Client: A tyrosine on a strand of thioredoxin, flanked by hydrophobic side chains and close to an acidic helix, marks the site I want a nanobody to bind.

The thioredoxin target is: MATVELTKENFEETLTGSDIVLIDFWAAWCGPCRMFGPVYEQAAQRHPGIVFGKVDTEAQPELAAAFRISSIPTLMAVRERTVLYAQPGALPPQALEELIAEIRSVDMGDLRRRAAEGAAEQG

The starting nanobody is: EVQLVESGGGLVQPGGSLTLSCAASGSTSGIIRMAWYRQAPGKKRELVAGILRSGIWKYMDSVKGRFTISRDNAKNSVYLQMNSLRAEDTAVYYCAALQFIPSGRSEYWGQGTLVTVSS

Predicted starting complex, target first:
């Protein structure tokens, strides 16, 4: 299995220990979630440097609530602990690859610098 | 579907300033970034600056230090502050949004706003 189960116990540590983390919020009763599973697993195999996490919303209601998950599947992309994408709905394989490419293109150094400048101006 | 409306273009002298605005409306969920592109006569369209929900994505080298992109999430609007304008900045400026939703990747464009830098 190329994907990783995320729980309230390992969630923080996973986000801290990895550059890019994708998260599939799902449940077994959800037909579209089951259809997305193979797409997500195949993407995980193509991108071993990215953590492809899965949150079972039935087993992890606290995580689902913390992120205000109101429909499934929901796909989230986090880089250096910053949420860059969060949207209900699965993506087709080609769009998922394109999203990953977009996430990799972000200059995280510029992102952090602009955030610091905004805080200094307010402060 | 997303609609983008640009404003703020016009005629300005070299060294002058303009602020471009882009308002997004419609189904804006899933937009990962918004950006300004420009196209001068006889040239390819080029990225000027881009912004993510969480901060600055990038600037083209020739505008760094002169242009600033910013975002007002409450108004679903993106701005381009253009300072120290030069003749080479003359172009039609387009706002674009990149969206990922279950139907796939979609890219939306405004109609463009003309910026002319001339004496």
């Amino acid at each position: 299995m190329a994907t990783v189960e995320l729980t309230k116990e390992n969630f923080e540590e996973t986000l801290t220990g990895s550059d890019i983390v994708l998260i599939d919020f799902w449940a077994a009763w959800c037909g579209p979630c089951r259809m997305f599973g193979p797409v997500y697993e195949q993407a995980a195999q193509r991108h071993p440097g990215i953590v492809f996490g899965k949150v079972d919303t039935e087993a992890q209601p606290e995580l689902a609530a913390a992120f205000r998950i109101s429909s499934i599947p929901t796909l989230m992309a986090v880089r250096e602990r910053t949420v860059l994408y969060a949207q209900p709905g699965a993506l087709p394989p080609q769009a998922l690859e394109e999203l990953i490419a977009e996430i990799r293109s972000v200059d995280m150094g510029d992102l952090r610098r602009r955030a610091a400048e905004g805080a200094a101006e307010q402060g | 579907e997303v609609q983008l409306v640009e404003s703020g273009g016009g005629l300005v002298q070299p060294g002058g300033s303009l602020t471009l605005s882009c308002a997004a409306s419609g189904s804006t969920s899933g937009i990962i970034r918004m950006a300004w592109y420009r196209q001068a006569p006889g040239k390819k369209r080029e990225l000027v600056a881009g912004i993510l929900r969480s901060g600055i994505w990038k600037y083209m080298d020739s505008v760094k230090g002169r242009f600033t992109i910013s975002r007002d999430n409450a108004k679903n609007s993106v701005y381009l502050q253009m300072n120290s304008l030069r003749a080479e900045d003359t172009a039609v400026y387009y706002c674009a949004a990149l969206q990922f939703i279950p139907s796939g990747r979609s890219e939306y464009w405004g109609q463009g706003t003309l910026v002319t830098v001339s004496s």

How do they meet?

Consultant: None of these binders has been made or assayed, so every structure and binding effect is a prediction. The tyrosine is target Tyr85, contacted by binder Ile32 in CDR1 and Phe100 in CDR3. Binder Arg33 and Arg105 pair with the helix's Glu102 and Glu98, respectively, while CDR2 reaches target Val106 and Arg114. Each mutant is compared with the baseline, the best design so far.

Client: What does R33S do in CDR1?

Consultant: It is expected to reduce affinity. Binder Arg33 lies against target Glu102 and forms a salt bridge with it. Serine is short and neutral, so losing that pairing is a likely cause, though the mutant has no reliable pose to inspect.

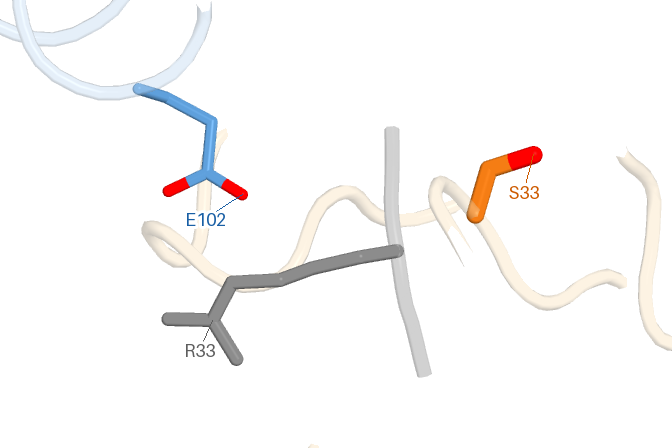
R33S beside target Glu102, with the old side chain gray, the new one orange and the target's residues blue. Here and below, any dashes link polar atoms that lie close in one sampled model; only those that persist from model to model count as bonds in the text.

Client: And I101S in CDR3?

Consultant: Predicted affinity is about the same, so the baseline stays. Binder Ile101 only grazes target Ala90, Leu91 and Pro92, and serine still brushes the latter two. The larger side chain seems to add little here.

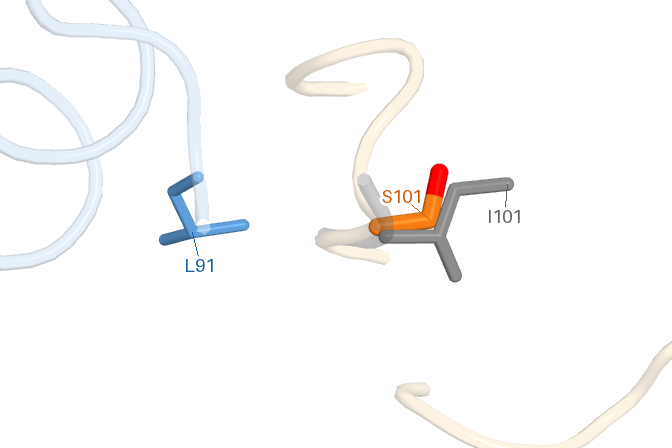
I101S beside target Leu91.

Client: What about I56Y in CDR2?

Consultant: This substitution is expected to reduce affinity. Binder Ile56 rests against target Arg114, whereas the tyrosine mutant cannot be placed with confidence. A long, rigid aromatic side chain may be too much for the space.

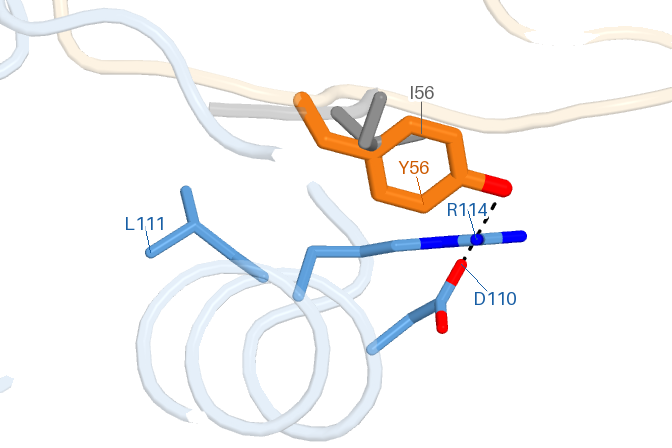
I56Y with target Asp110, Leu111 and Arg114.

Client: How does I32F fare in CDR1?

Consultant: It is expected to enhance affinity, and it becomes the baseline. Binder Ile32 packs only against target Tyr85, while phenylalanine also reaches Leu84, Leu99, Glu102 and Ile103. The ring probably fills a largely hydrophobic hollow between strand and helix. Elsewhere, binder Ser29 gains a hydrogen bond to target Gln87, and binder Phe100 now meets target Glu102.

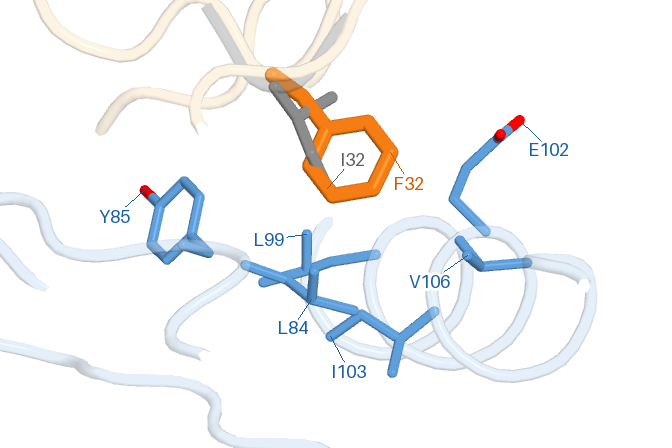
I32F among target Leu84, Tyr85, Leu99, Glu102, Ile103 and Val106.

Client: What happens with R105E in CDR3?

Consultant: Expected affinity is sharply reduced. Binder Arg105 lies along target Glu98 and makes a salt bridge to it. No dependable pose emerges for the mutant, but glutamate would remove that pairing and presumably set two negative charges against each other.

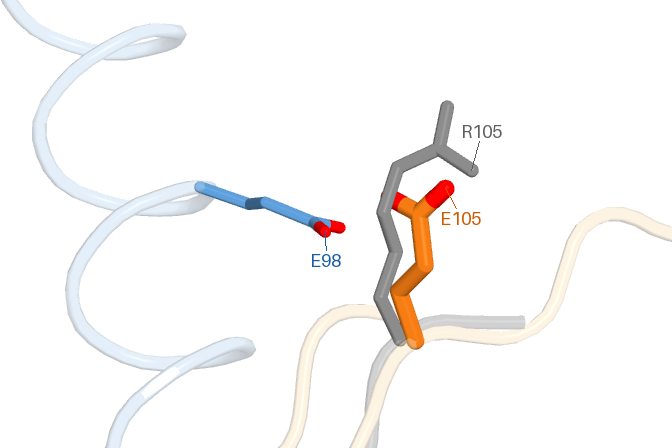
R105E laid onto the earlier design's pose, beside target Glu98.

Client: And F100W, in the same loop?

Consultant: It is expected to reduce affinity greatly. Binder Phe100 nestles among target Tyr85, Leu91, Ala95, Glu98, Leu99 and Glu102, and its backbone hydrogen-bonds to Tyr85. The mutant's placement is uncertain. A pocket that suits phenylalanine may have no room for tryptophan's double ring.

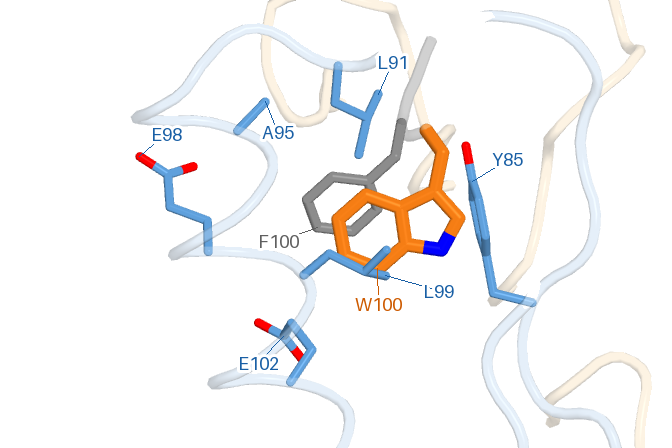
F100W laid onto the earlier design's pose, among target Tyr85, Leu91, Ala95, Glu98, Leu99 and Glu102.

Client: What is the effect of Y59Q in CDR2?

Consultant: A reduction in affinity is expected. In the baseline, binder Tyr59 leans on target Arg114, which glutamine hardly reaches. An aromatic ring offers arginine a broad, flat surface that a flexible amide probably cannot replace.

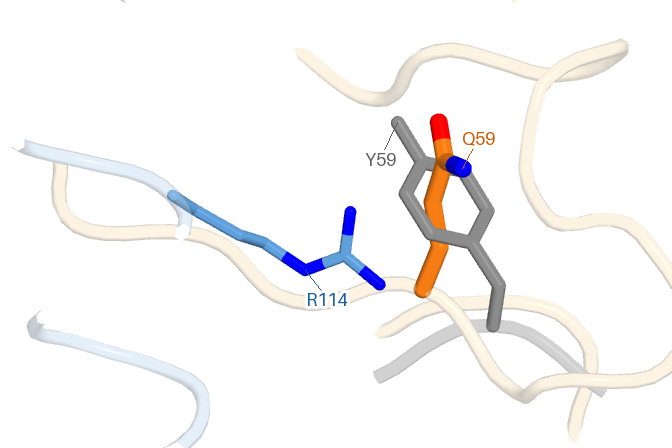
Y59Q beside target Arg114.

Client: How about G104A in CDR3?

Consultant: That is expected to reduce affinity by a wide margin. Binder Gly104 only skims target Pro92 and Ala95, and the mutant yields no trustworthy pose. Such light contact does not explain the loss. Glycine may permit a loop shape or a close approach that an added methyl group hinders.

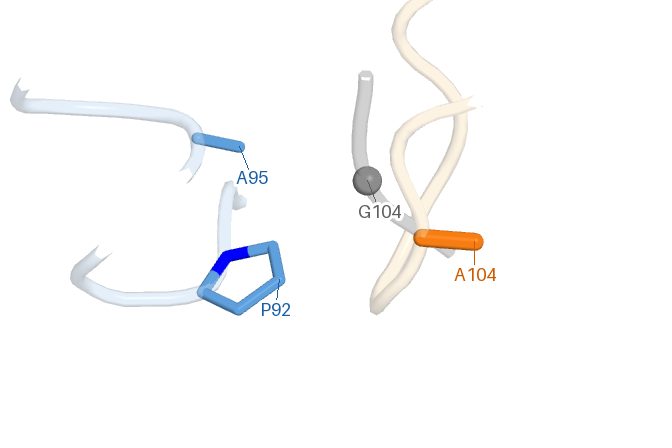
G104A near target Pro92 and Ala95.

Client: What does I56V do?

Consultant: It leaves expected affinity essentially unchanged, and the baseline keeps Ile56. Valine holds the same contact with target Arg114. Binder Trp57 gains contact with target Val106, while binder Ser29 loses its hydrogen bond to target Gln87. Taken with the tyrosine mutant, this suggests that a compact, branched side chain is enough here.

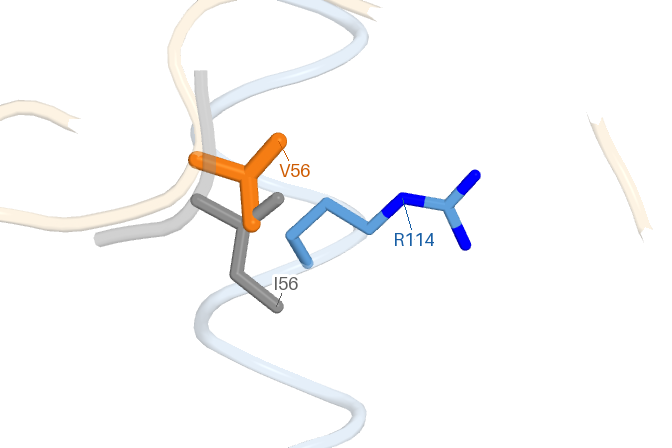
I56V beside target Arg114.

Client: What about I101S now that the binder carries Phe32?

Consultant: Here it is expected to enhance affinity, and it joins Phe32 in the baseline. Both side chains only brush target Ala90, Leu91 and Pro92, and the hydrogen bond from binder Ser29 to target Gln87 disappears, so the contacts do not account for the gain. The same substitution is neutral in the starting design, so its effect may depend on the surrounding sequence or reflect variation between predictions.

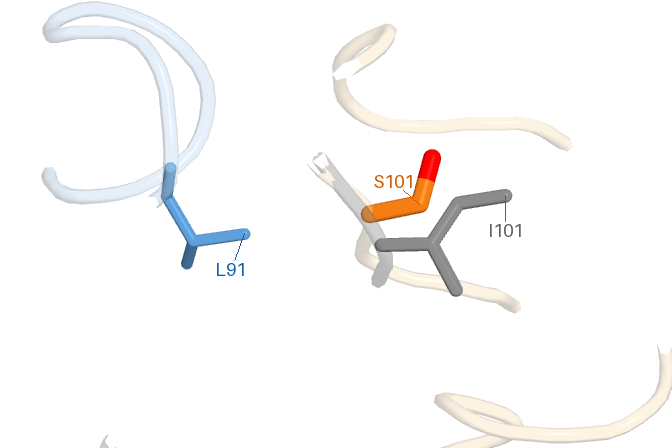
I101S next to target Leu91.

Client: And F100L?

Consultant: Leucine is expected to reduce affinity. It keeps target Ala95 and Leu99 but gives up the ring's contacts with Tyr85, Leu91, Glu98 and Glu102, along with the backbone hydrogen bond to Tyr85. Binder Gly30 also loses its backbone hydrogen bond to target Gln87, and binder Leu52 its packing with target Val106. New packing by binder Arg33, Ile56 and Trp57, against target Glu102, Leu111 and Arg114 respectively, apparently does not compensate. Leucine seems to underfill the pocket that tryptophan may overfill.

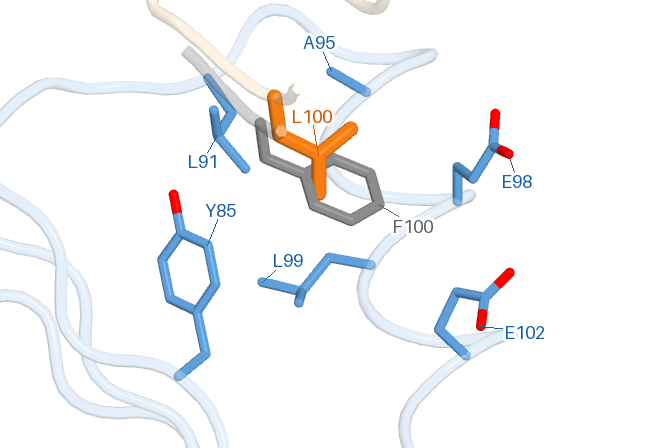
F100L among target Tyr85, Leu91, Ala95, Glu98, Leu99 and Glu102.

Client: How does R105Y compare with the baseline?

Consultant: A large reduction in affinity is expected. Tyrosine cannot reproduce the salt bridge from binder Arg105 to target Glu98, and the mutant has no convincing pose. Since both a neutral and an acidic replacement fare badly, the positive charge probably matters in itself.

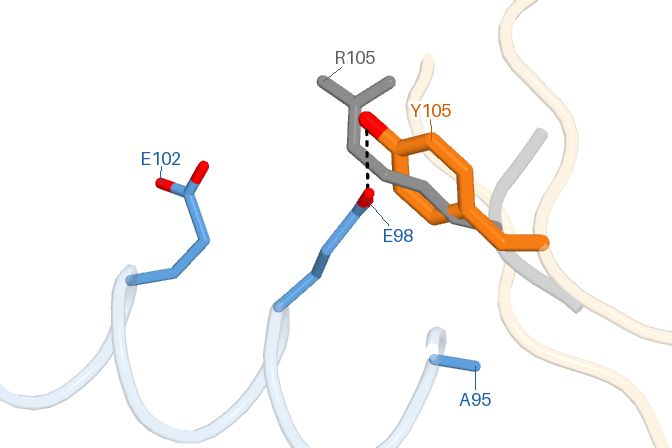
R105Y with target Ala95, Glu98 and Glu102.

Client: What happens with F32R?

Consultant: It is expected to reduce affinity steeply. In this baseline, binder Phe32 sits against target Tyr85, Leu99 and Glu102, while the mutant cannot be positioned reliably. Even with a glutamate nearby, burying a charge in this mostly nonpolar hollow is likely to be costly.

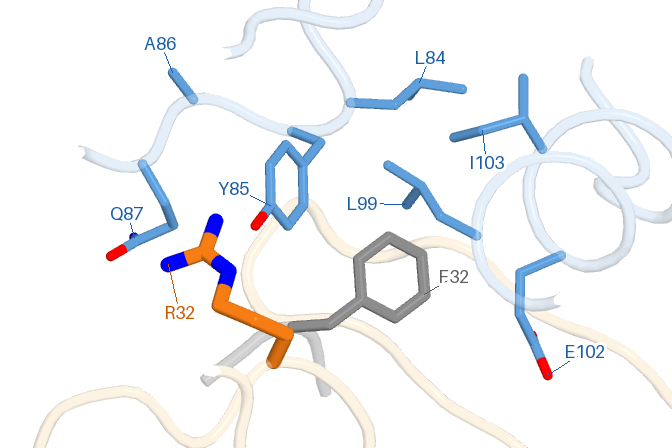
F32R among target Leu84, Tyr85, Ala86, Gln87, Leu99, Glu102 and Ile103.

Client: And S54P in CDR2?

Consultant: Proline is expected to enhance affinity, and it is carried forward with Phe32 and Ser101. Binder Ser54 makes only glancing contact with target Thr82, Val83, Leu84 and Leu111. Proline settles against Thr82, Leu84 and Leu111, and neighbouring binder Arg53 gains contact with target Val83. The ring supplies nonpolar surface and may also steady the loop by restricting its backbone.

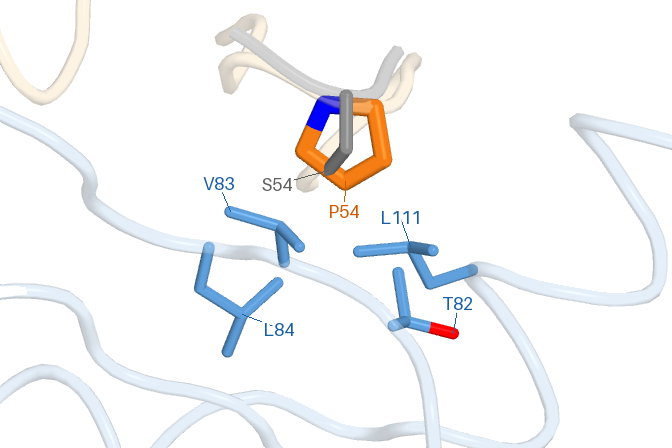
S54P with target Thr82, Val83, Leu84 and Leu111.

Client: What does Y59F do?

Consultant: No appreciable change in affinity is expected, so binder Tyr59 stays. Phenylalanine lies against target Arg114 as tyrosine does. Set beside the glutamine mutant, this points to the ring as the useful part and the hydroxyl as dispensable.

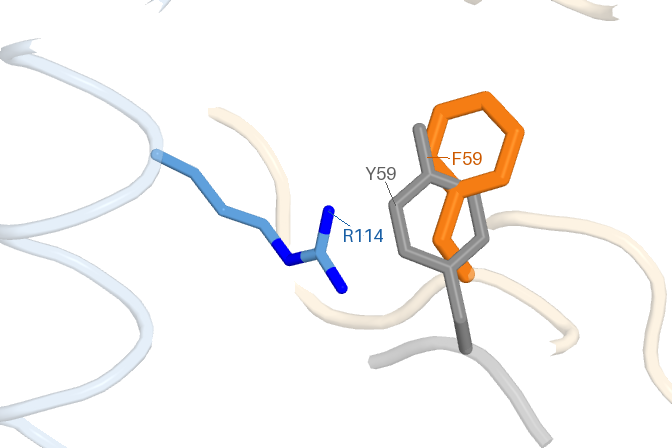
Y59F beside target Arg114.

Client: How about P54I?

Consultant: It is expected to reduce affinity. Isoleucine retains proline's contacts with target Leu84 and Leu111 but loses Thr82. Binder Phe32 also loses its packing with target Leu84, as does binder Arg53 with target Val83 and Leu84. Hydrophobicity alone therefore seems insufficient, and proline's shape may help position the residues around it.

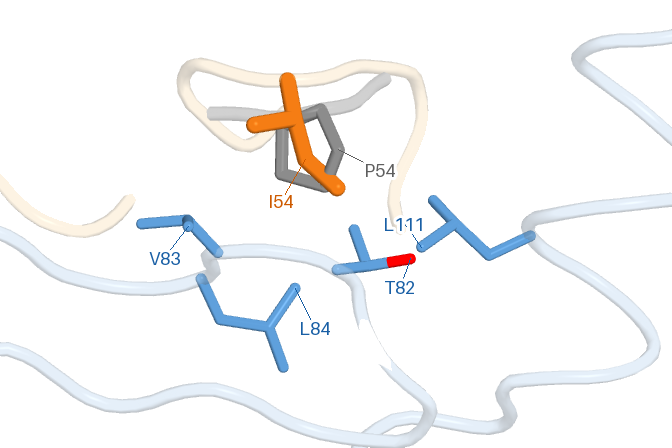
P54I with target Thr82, Val83, Leu84 and Leu111.

Client: What is the effect of L52V in CDR2?

Consultant: Expected affinity is reduced. Binder Leu52 presses against target Val106, whereas the shorter valine scarcely reaches Val106 or Leu84. Binder Arg53 trades its packing with target Val83 and Leu84 for a hydrogen bond to the Val83 backbone. Binder Pro54 loses target Thr82, and binder Ile56 picks up target Leu111. Leucine's extra reach probably helps seat the whole loop.

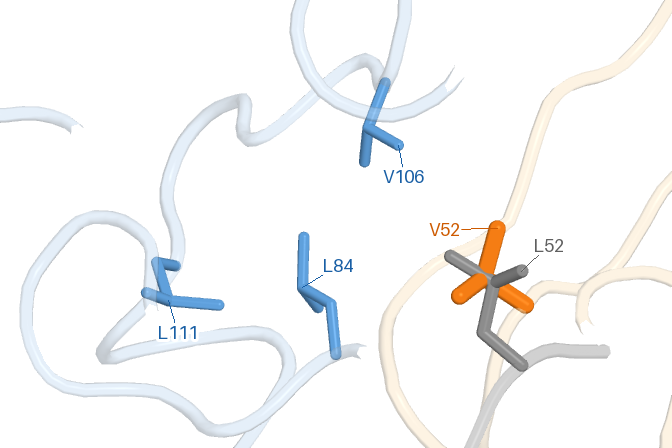
L52V with target Leu84, Val106 and Leu111.

Client: And G104A on the present baseline?

Consultant: Again it is expected to reduce affinity greatly. Alanine skims target Pro92 and Ala95 just as glycine does, but binder Pro102 loses its contact with target Gly89. That hints at a change in the shape of CDR3, although the contacts alone do not explain so large an effect.

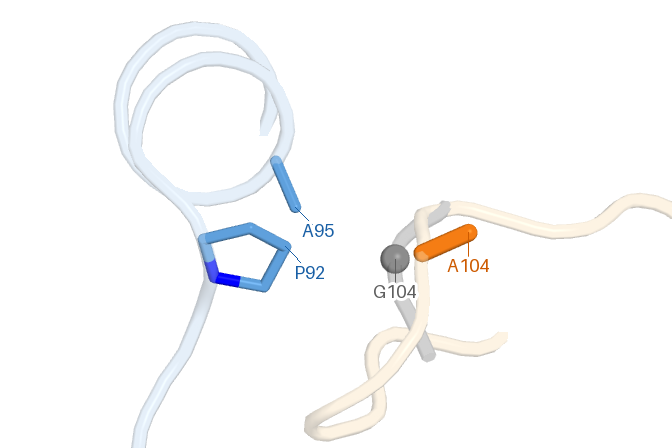
G104A beside target Pro92 and Ala95.

Client: Which design comes out best overall?

Consultant: The one carrying I32F+S54P+I101S. Together these substitutions are expected to enhance affinity greatly over the start, and the interface is predicted with confidence.

Its sequence is: EVQLVESGGGLVQPGGSLTLSCAASGSTSGIFRMAWYRQAPGKKRELVAGILRPGIWKYMDSVKGRFTISRDNAKNSVYLQMNSLRAEDTAVYYCAALQFSPSGRSEYWGQGTLVTVSS

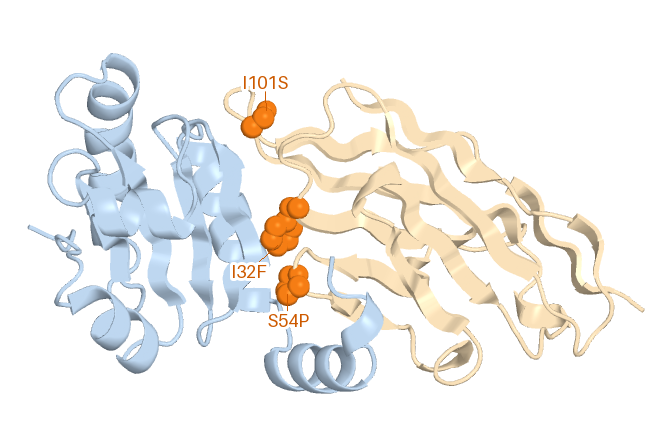
The whole final complex, with thioredoxin pale blue, the binder pale orange and the side chains of I32F+S54P+I101S as orange spheres.

Client: So what does this target want from a binder?

Consultant: The predictions favor phenylalanines at binder positions 32 and 100, both against target Tyr85 and Leu99, with arginines at binder positions 33 and 105 to pair with target Glu102 and Glu98. In CDR2, they favor leucine at 52 to reach target Val106 and proline at 54 against target Thr82, Leu84 and Leu111. Target Arg114 is best met by a compact, branched side chain at 56 and an aromatic ring at 59. In CDR3, glycine is preferred at 104, and serine at 101 helps alongside Phe32 for reasons that remain unclear.

The largest predicted penalties come from putting arginine at binder position 32, enlarging 100 to tryptophan, removing the positive charge at 105 or adding even a methyl group at 104. The predictions also argue against serine at 33, smaller side chains at 52 or 100, isoleucine in place of proline at 54, a bulky ring at 56 and loss of the ring at 59.